# Redesigning a minibinder against a bacterial DUF1667 domain-containing protein

The binder covers a surface of a bacterial DUF1667 domain-containing protein where an exposed strand edge runs between largely hydrophobic patches, with positively charged side chains nearby. All structures and binding effects described here are predicted by computation, and none has been measured.

Target sequence: MKKHEMICIVCPMSCHLEVDLDDQGQVLNVAGNACNRGDVYARKELTNPTRMLTSTVKILGAMYERLPVITSSDIPKGMMFEVMKALAHVEVVAPIKMNEVIIKNVCGLDVDIIASRSMERTH

Starting binder, 72 residues: SDEMEEMAKLMAIAMERALEILAEEYGDPFEDDDNNLGFEMEPDEEEDIWHVTVLFSDGNEIEMTAPIERED

Here is the predicted structure of the unmutated complex.
């Protein structure tokens, strides 16, 4: 049995959590959480963490050469590099508006890549 | 949703700040067209910061923090 300590970041209470894990990484127990959200957070974070990913794609005709983009929702951390690989080959042409979909259902996920800022055409 | 749009704006500001920090330390990461960066960000409202993991195309990662900056 392994003990793991972490801070719950779901709410302002910042509960100090103690998580018991088996040798296979399964969560046996979560202690220290003031609410169920802390228990859920600890289990998710240690077994299937998800995060938002921001990055850039190449853009033509704008003041800058790279357009900031973001995932429309959390993706599994294990998918970060696959998504980055998909972005490496993307090229768009200004103008682009904030929230415009750049890639629909990236890497087969139920997640889109959207522009996180607008860029005007300059040339 | 409105919350997702606001989060996207905050994360874009944080990414631009992180790029400034990276450029000072590592130089322009985009000089090679094949280079790109990914930014994984987790908010820490208590400290008013983002915990940022910078993902390099070669598989390397570094960690840094950036302030949560709001336009309002």
């Amino acid at each position: 049995m392994k003990k793991h300590e972490m801070i719950c970041i779901v709410c302002p209470m910042s509960c100090h959590l103690e998580v018991d894990l088996d040798d296979q990484g399964q969560v046996l127990n979560v202690a220290g959480n003031a609410c169920n959200r802390g228990d859920v957070y600890a289990r998710k974070e240690l077994t299937n963490p998800t995060r938002m990913l921001t990055s850039t794609v190449k853009i033509l005709g704008a003041m800058y050469e790279r357009l900031p983009v973001i995932t429309s929702s959390d993706i599994p951390k294990g998918m970060m590099f696959e998504v980055m690989k998909a972005l490496a080959h993307v090229e768009v042409v200004a103008p682009i508006k904030m929230n415009e979909v750049i890639i629909k259902n990236v890497c087969g996920l139920d997640v889109d890549i959207i522009a996180s800022r607008s860029m005007e055409r300059t040339h | 949703s409105d919350e997702m749009e606001e989060m996207a704006k905050l994360m874009a500001i944080a990414m631009e700040r992180a790029l400034e920090i990276l450029a000072e330390e590592y130089g322009d990461p985009f000089e090679d067209d094949d280079n790109n960066l990914g930014f994984e960000m987790e908010p820490d409202e208590e400290e008013d910061i983002w915990h940022v993991t910078v993902l390099f195309s070669d598989g390397n990662e570094i960690e840094m923090t950036a302030p949560i900056e709001r336009e309002d």

The binder's first strand pairs with the target's backbone at Thr54. Its helix lies across the target's Met52, Pro68 and Ile70, while its second strand meets the target helix bearing Met80, Phe81 and Met84. Each trial makes substitutions in the best design so far, called the template.

1. Binder Glu40, which lies against target Arg51 and Met80 and forms salt bridges with Arg51 and Lys77, changes to Ile. The variant gains predicted affinity and becomes the template. Ile40 gives up the salt bridges but still touches Arg51 and Met80, suggesting that nonpolar contact with methionine and the arginine's carbon chain matters more here than charge.

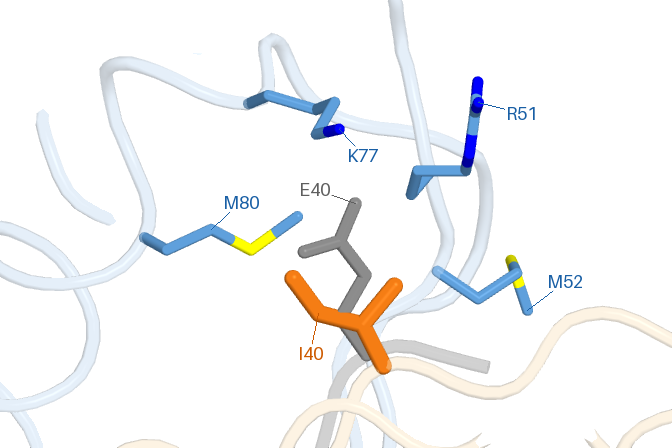
Glu40 to Ile, with the old side chain gray, the new one orange, and target Arg51, Lys77 and Met80 blue. Throughout, dashed lines are the polar contacts of just the one model drawn; the text counts only contacts that most of the models share.

2. The substitutions are Leu37 to Ser, Phe39 to Gln and Ile40 to Leu. The first two positions make backbone hydrogen bonds to target Ser55 and Thr54, and Ile40 touches target Arg51 and Met80. This binder is predicted to fall far short of the template. It cannot be placed reliably on the target, though losing two hydrophobic side chains may unsettle the pairing strand.

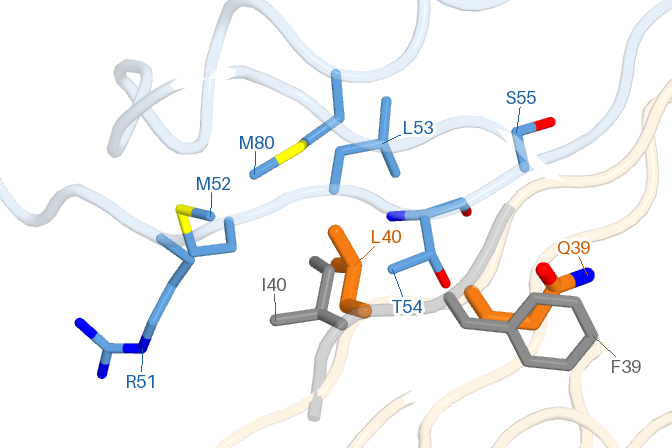
Ile40 to Leu and Phe39 to Gln, laid onto the template's pose near target Arg51, Thr54 and Met80.

3. Asn36 to Tyr accompanies Leu37 to Val. Asn36 hydrogen-bonds to target Ser55 and Thr56, and the Leu37 backbone to Ser55. It would seem that the pair leaves predicted affinity about where it was, so the template stays. Val37 keeps the backbone bond, while Tyr36 rests on target Met84, Lys85 and Ala88, perhaps offsetting the lost hydrogen bonds.

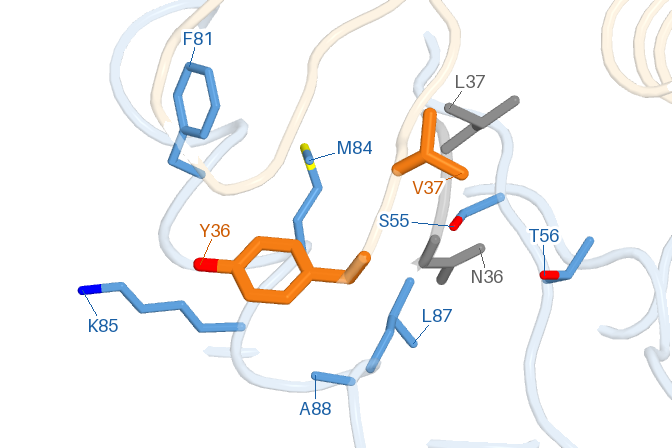
Asn36 to Tyr and Leu37 to Val, with target Ser55, Thr56, Met84, Lys85 and Ala88.

4. Glu3, a binder helix residue with no lasting target contact, changes to Ala. The variant roughly keeps its predicted affinity and is not adopted. Ala3 also stays clear of the target, which probably explains the indifference.

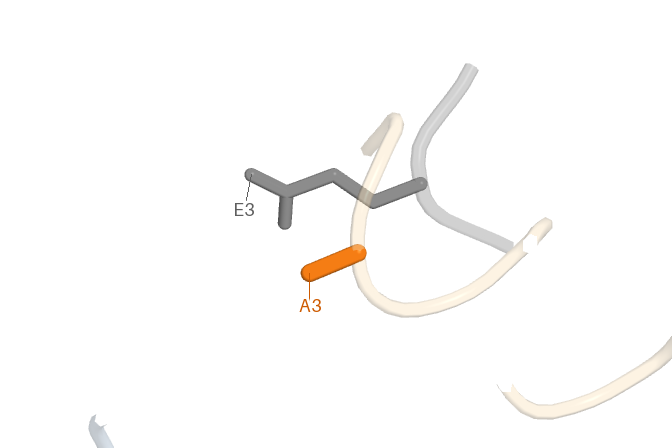
Glu3 to Ala, with no target residue near enough to draw.

5. This trial combines Phe30 to Met, Asn36 to Ile and Glu42 to Pro. On the target, Phe30 leans on Arg66, Asn36 bonds to Ser55 and Thr56, and Glu42 forms a salt bridge with Arg51. The modelled binder greatly underperforms the template and finds no dependable pose. Proline is a plausible culprit, since it removes the charge and suits strands poorly, but it is not tested alone.

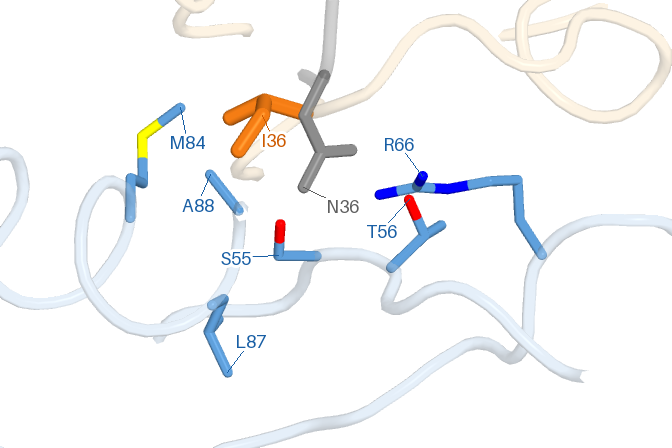
Asn36 to Ile, with target Ser55, Thr56 and Arg66.

6. Asn36 to Gln and Phe39 to Gln alter residues bonded to the target's Thr54 to Thr56 strand, while Glu61 to Met alters one that grazes target Phe81. Predicted affinity comes out far lower, with no trustworthy placement. Phe39 to Gln is shared with trial 2, which casts suspicion on it without proving the case.

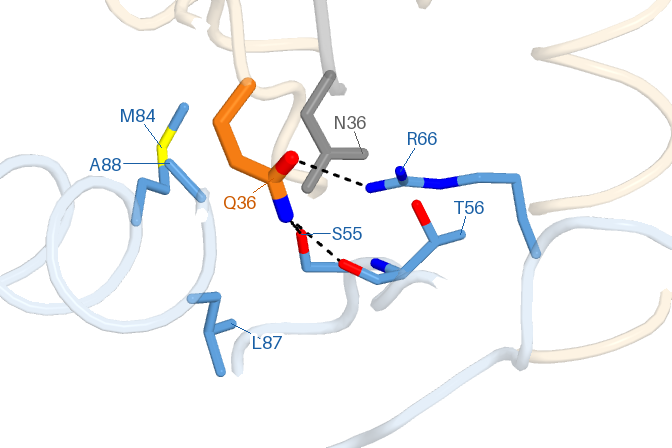
Asn36 to Gln, with target Ser55, Thr56 and Met84.

7. Met4 to Phe and Met15 to Thr in the helix join Phe30 to Tyr in the loop. On the target, Met4 skims Met52, Ser72 and Ser73, Met15 covers Thr54, Ser55 and Pro68, and Phe30 meets Arg66. The variant gains predicted affinity and becomes the template. Phe4 nestles against target Met52, Ser72 and Ile114, while Thr15 and Tyr30 hydrogen-bond to target Thr54 and Thr56 respectively, although binder Asn36 lets go of Thr56. Both fuller packing and hydroxyl pairing may contribute.

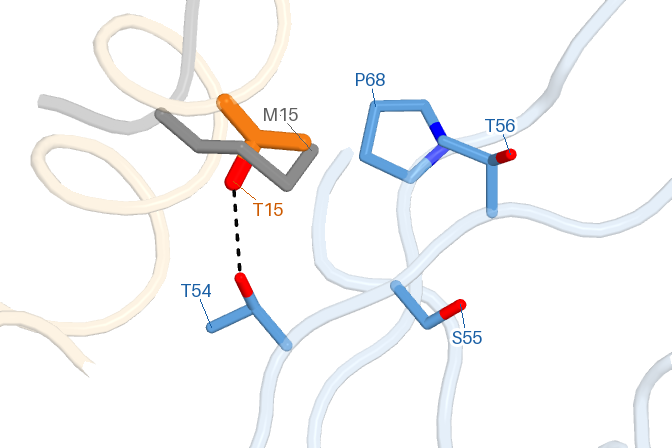
Met15 to Thr, with target Thr54, Ser55, Thr56 and Pro68.

8. The substitutions are Phe4 to Tyr, Thr15 to Ser, Leu19 to Gln and Phe56 to Ile. Phe4 and Thr15 hold the contacts just described, Leu19 brushes target Thr56, and Phe56 brushes target Phe81 and Met84. This design is expected to bind far more weakly than the template. Tyr4 retains only Met52, Ser15 loses its hydrogen bond, and other helix contacts vanish, suggesting that the helix sits less snugly.

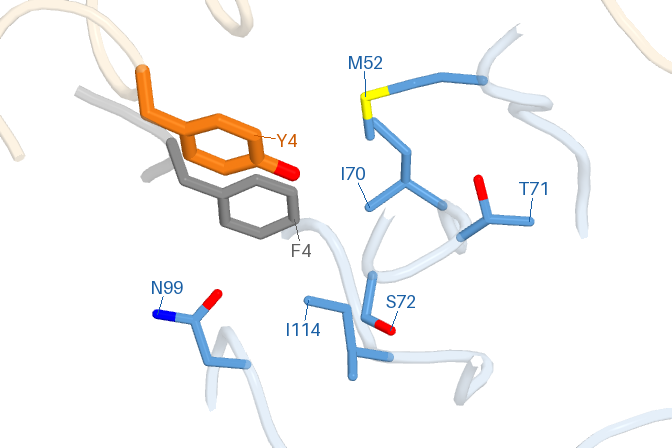
Phe4 to Tyr, with target Met52, Ser72 and Ile114.

9. Glu16 to Met comes with Ser57 to Met. Glu16 touches target Pro68 and forms a salt bridge with Arg117, while Ser57, in a loop, scarcely reaches target Met84. Predicted affinity ends up higher, and both substitutions enter the template. Met16 lies against target Arg66 and Pro68, and Met57 against Met84 and Lys85. Added nonpolar contact at either site may outweigh the lost salt bridge.

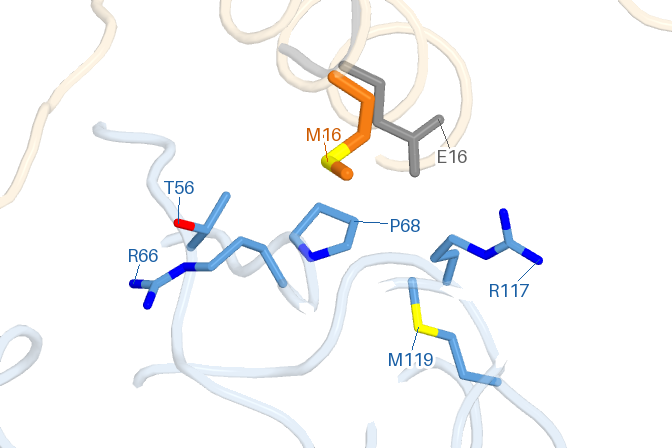
Glu16 to Met, with target Arg66, Pro68 and Arg117.

10. Lys9 to Met, Gly38 to Gln and Met41 to Gln are made together. Lys9 rests on target Met98, Gly38 lightly touches target Leu53 to Ser55 and Met84, and Met41 grazes target Thr54. The variant suffers a large loss of predicted affinity. Met9 keeps its contact, Gln38 presses on Leu53 and Met84, and Gln41 bonds to Thr54, which binder Thr15 releases. A side chain at position 38 may crowd the interface.

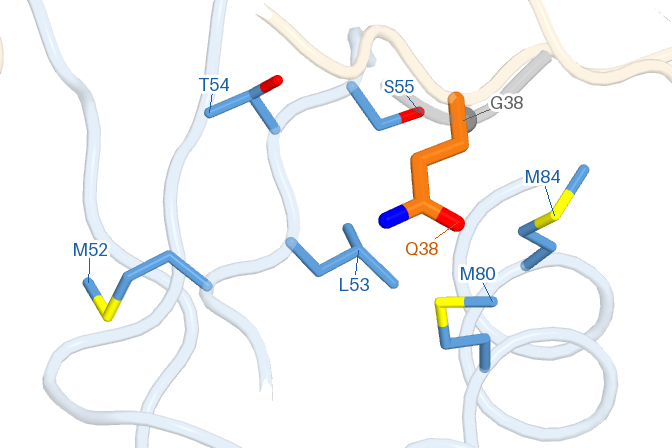
Gly38 to Gln, with target Leu53, Thr54, Ser55 and Met84.

11. Met41 to Gln is now tried alone, at the strand position that grazes target Thr54. This binder about matches the template in predicted binding and is not retained. The hydrogen bond to Thr54 forms again without evident benefit, so the loss in trial 10 probably involves the other substitutions.

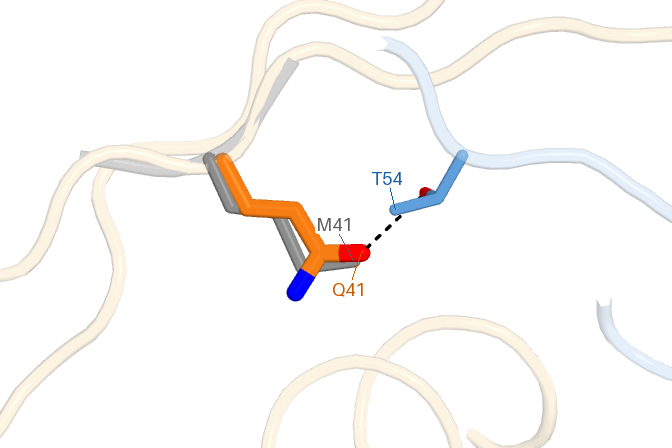
Met41 to Gln, with target Thr54.

12. Lys9 to Arg, Thr15 to Met and Met57 to Gln replace, respectively, a contact with target Met98, the hydrogen bond to Thr54, and packing against Met84 and Lys85. It would seem that they leave predicted affinity lower. Met15 spreads over target Thr54 to Thr56 and Pro68, but Arg9 and Gln57 make only glancing contact. Losing the threonine's bond or the packing at position 57 could account for the drop.

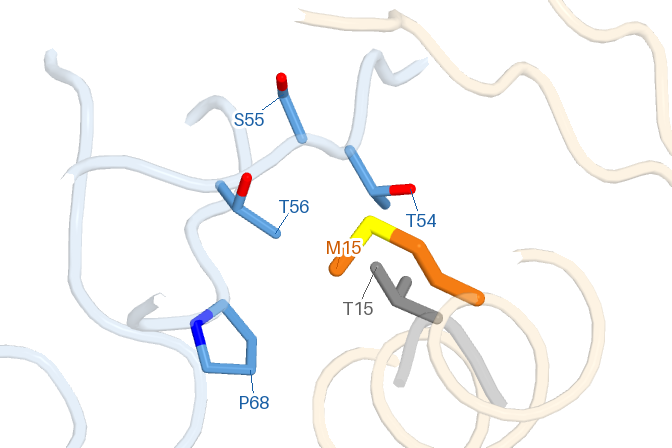
Thr15 to Met, with target Thr54, Ser55, Thr56 and Pro68.

13. This trial makes Lys9 to Arg, Leu22 to Val, Asp33 to Pro and Asn36 to Asp. On the target, Lys9 touches Met98, Leu22 has no stable partner, Asp33 skims Ala88, and Asn36 touches Ala88 while bonding to Ser55 and the Met84 backbone. The variant gains predicted affinity and becomes the template. The new residues touch little beyond Asp36 against Ala88, but binder Asp34 now hydrogen-bonds to target His89 and Phe39 reaches target Ser55. Proline may stiffen the loop helpfully, though no single substitution can be credited.

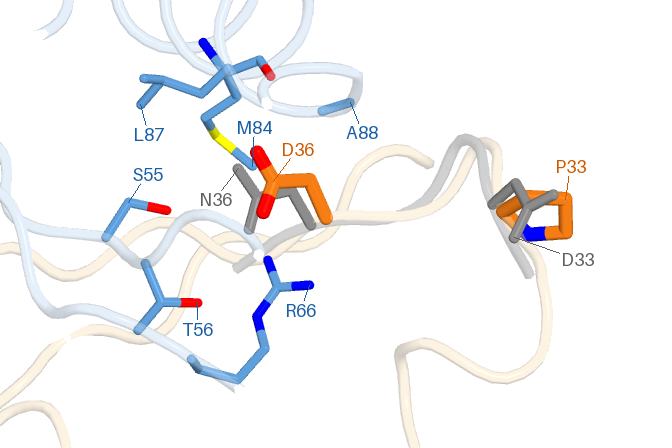
Asn36 to Asp and Asp33 to Pro, with target Ser55, Met84 and Ala88.

14. Gly38 to Lys puts a long side chain where the binder passes close to target Leu53 to Ser55 and Met84. The modelled binder underperforms the template by a wide margin. Lys38 contacts target Leu53, Met84 and Leu87 and bonds to Ser55, but binder Asp34 and Asp36 lose their hold on His89 and Ala88. As with glutamine here, the likely problem is lack of room.

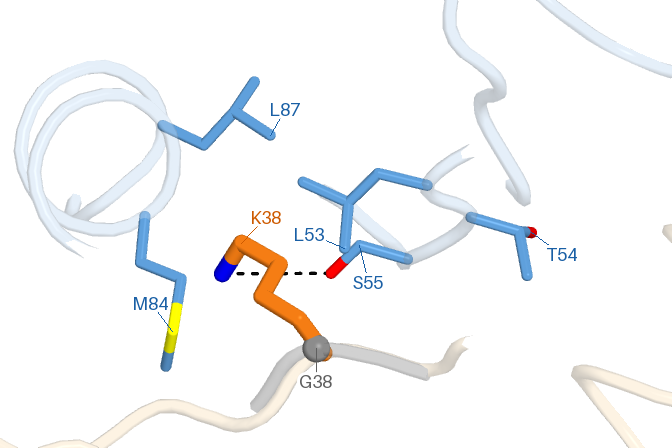
Gly38 to Lys, with target Leu53, Ser55, Met84 and Leu87.

15. Ile40 to Val shortens the side chain facing target Arg51 and Met80. Predicted affinity stays about where it was, and the template keeps Ile40. Valine reaches both partners, so the smaller branched residue appears sufficient.

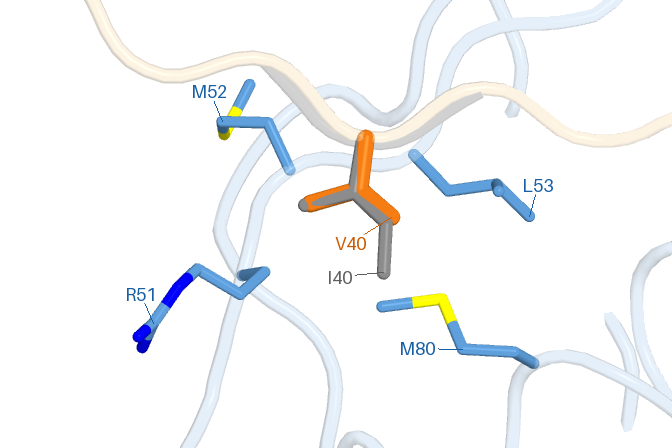
Ile40 to Val, with target Arg51 and Met80.

16. The substitutions are Met16 to Tyr, Pro33 to Ala and Phe39 to Leu. On the target, Met16 touches Pro68, Pro33 brushes Ala88 and His89, and Phe39 lies over Thr54 and Ser55. The variant loses predicted affinity. Tyr16 adds contact with target Tyr64 and a bond to the Arg66 backbone, but Ala33 disengages and Leu39 holds only Thr54. Binder Ala8, Met11 and Thr15 also lose contacts, perhaps because the helix shifts.

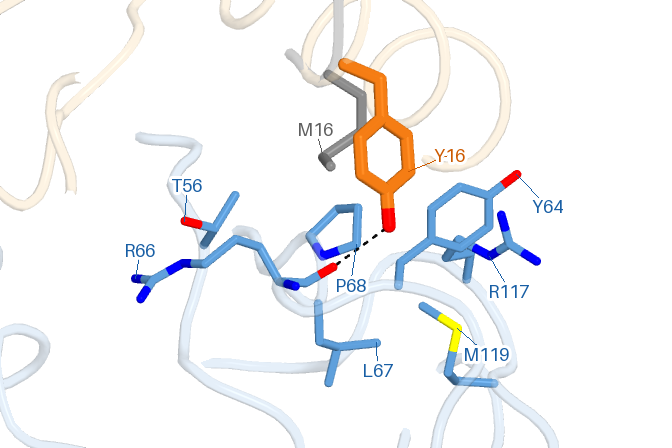
Met16 to Tyr, with target Tyr64, Arg66 and Pro68.

17. Met7 to Glu, Ala12 to Thr, Pro33 to Asn and Met41 to Gln are combined. Ala12 sits against target Pro68 and Ser116, while the others only skim the target. This binder is predicted to underperform the template. Thr12 and Gln41 add hydrogen bonds to target Ser116 and Thr54, yet binder Asp34 loses its bond to His89. Pro33 is replaced here as in trial 16, so a looser loop is one possible cause.

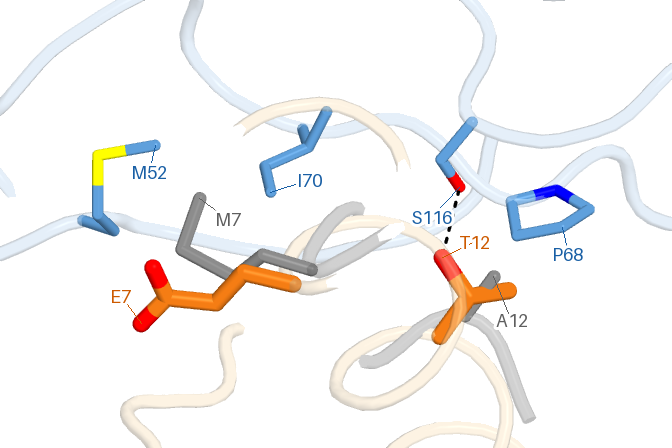
Ala12 to Thr and Met7 to Glu, with target Met52, Pro68 and Ser116.

18. Thr15 to Asn joins Asn35 to Met and Leu37 to Lys. On the target, Thr15 bonds to Thr54, Asn35 grazes Ala88, and the Leu37 backbone bonds to Ser55. It would seem that the set leaves predicted affinity far lower. Both hydrogen bonds survive, and binder Tyr30 gains backbone bonds to target Glu65 and Arg66. However, binder Phe4, Ala8 and Met11 lose contacts, suggesting a rearrangement at the helix's expense.

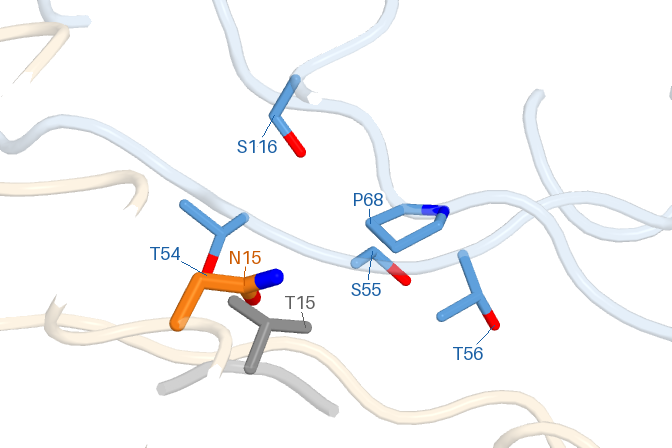
Thr15 to Asn, with target Thr54, Thr56 and Pro68.

The best design is that of trial 13, which is predicted to bind far better than the starting binder and has a confidently modelled interface. It carries Met4 to Phe, Lys9 to Arg, Met15 to Thr, Glu16 to Met, Leu22 to Val, Phe30 to Tyr, Asp33 to Pro, Asn36 to Asp, Glu40 to Ile and Ser57 to Met.

Final sequence: SDEFEEMARLMAIATMRALEIVAEEYGDPYEDPDNDLGFIMEPDEEEDIWHVTVLFMDGNEIEMTAPIERED

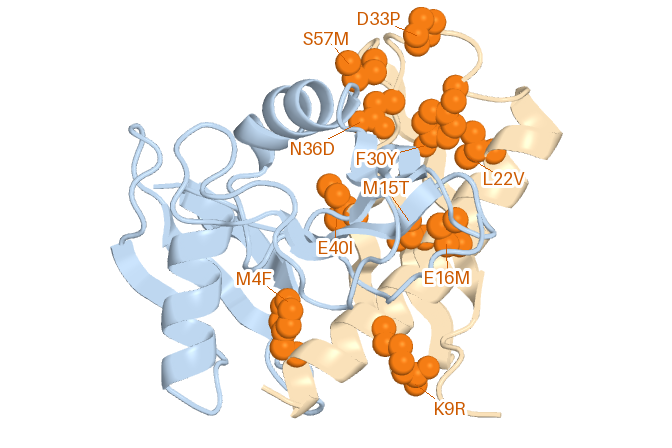
The final complex, with the target pale blue, the binder pale orange, and side chains that differ from the start as orange spheres.

The predictions favor a binder whose backbone at positions 37 and 39 bonds to target Ser55 and Thr54, with nonpolar packing on either side. The clearest evidence, from single substitutions, supports glycine at binder position 38 and a branched hydrophobic residue, Ile or Val, at 40.

Combined substitutions give more tentative support to phenylalanine at binder positions 4 and 39, to Met16 against target Pro68, and to Met57 beside Leu55 on the target's helix. They also favor the hydroxyls of Thr15 and Tyr30 facing target Thr54 and Thr56, and Pro33 in the loop near target His89.

The predictions argue against long side chains at position 38 and, less directly, against glutamine at 39, proline at 42, and changes that loosen the binder's helix from target Met52 and Ile70. On this surface, an extra hydrogen bond or salt bridge does not by itself mean higher predicted affinity.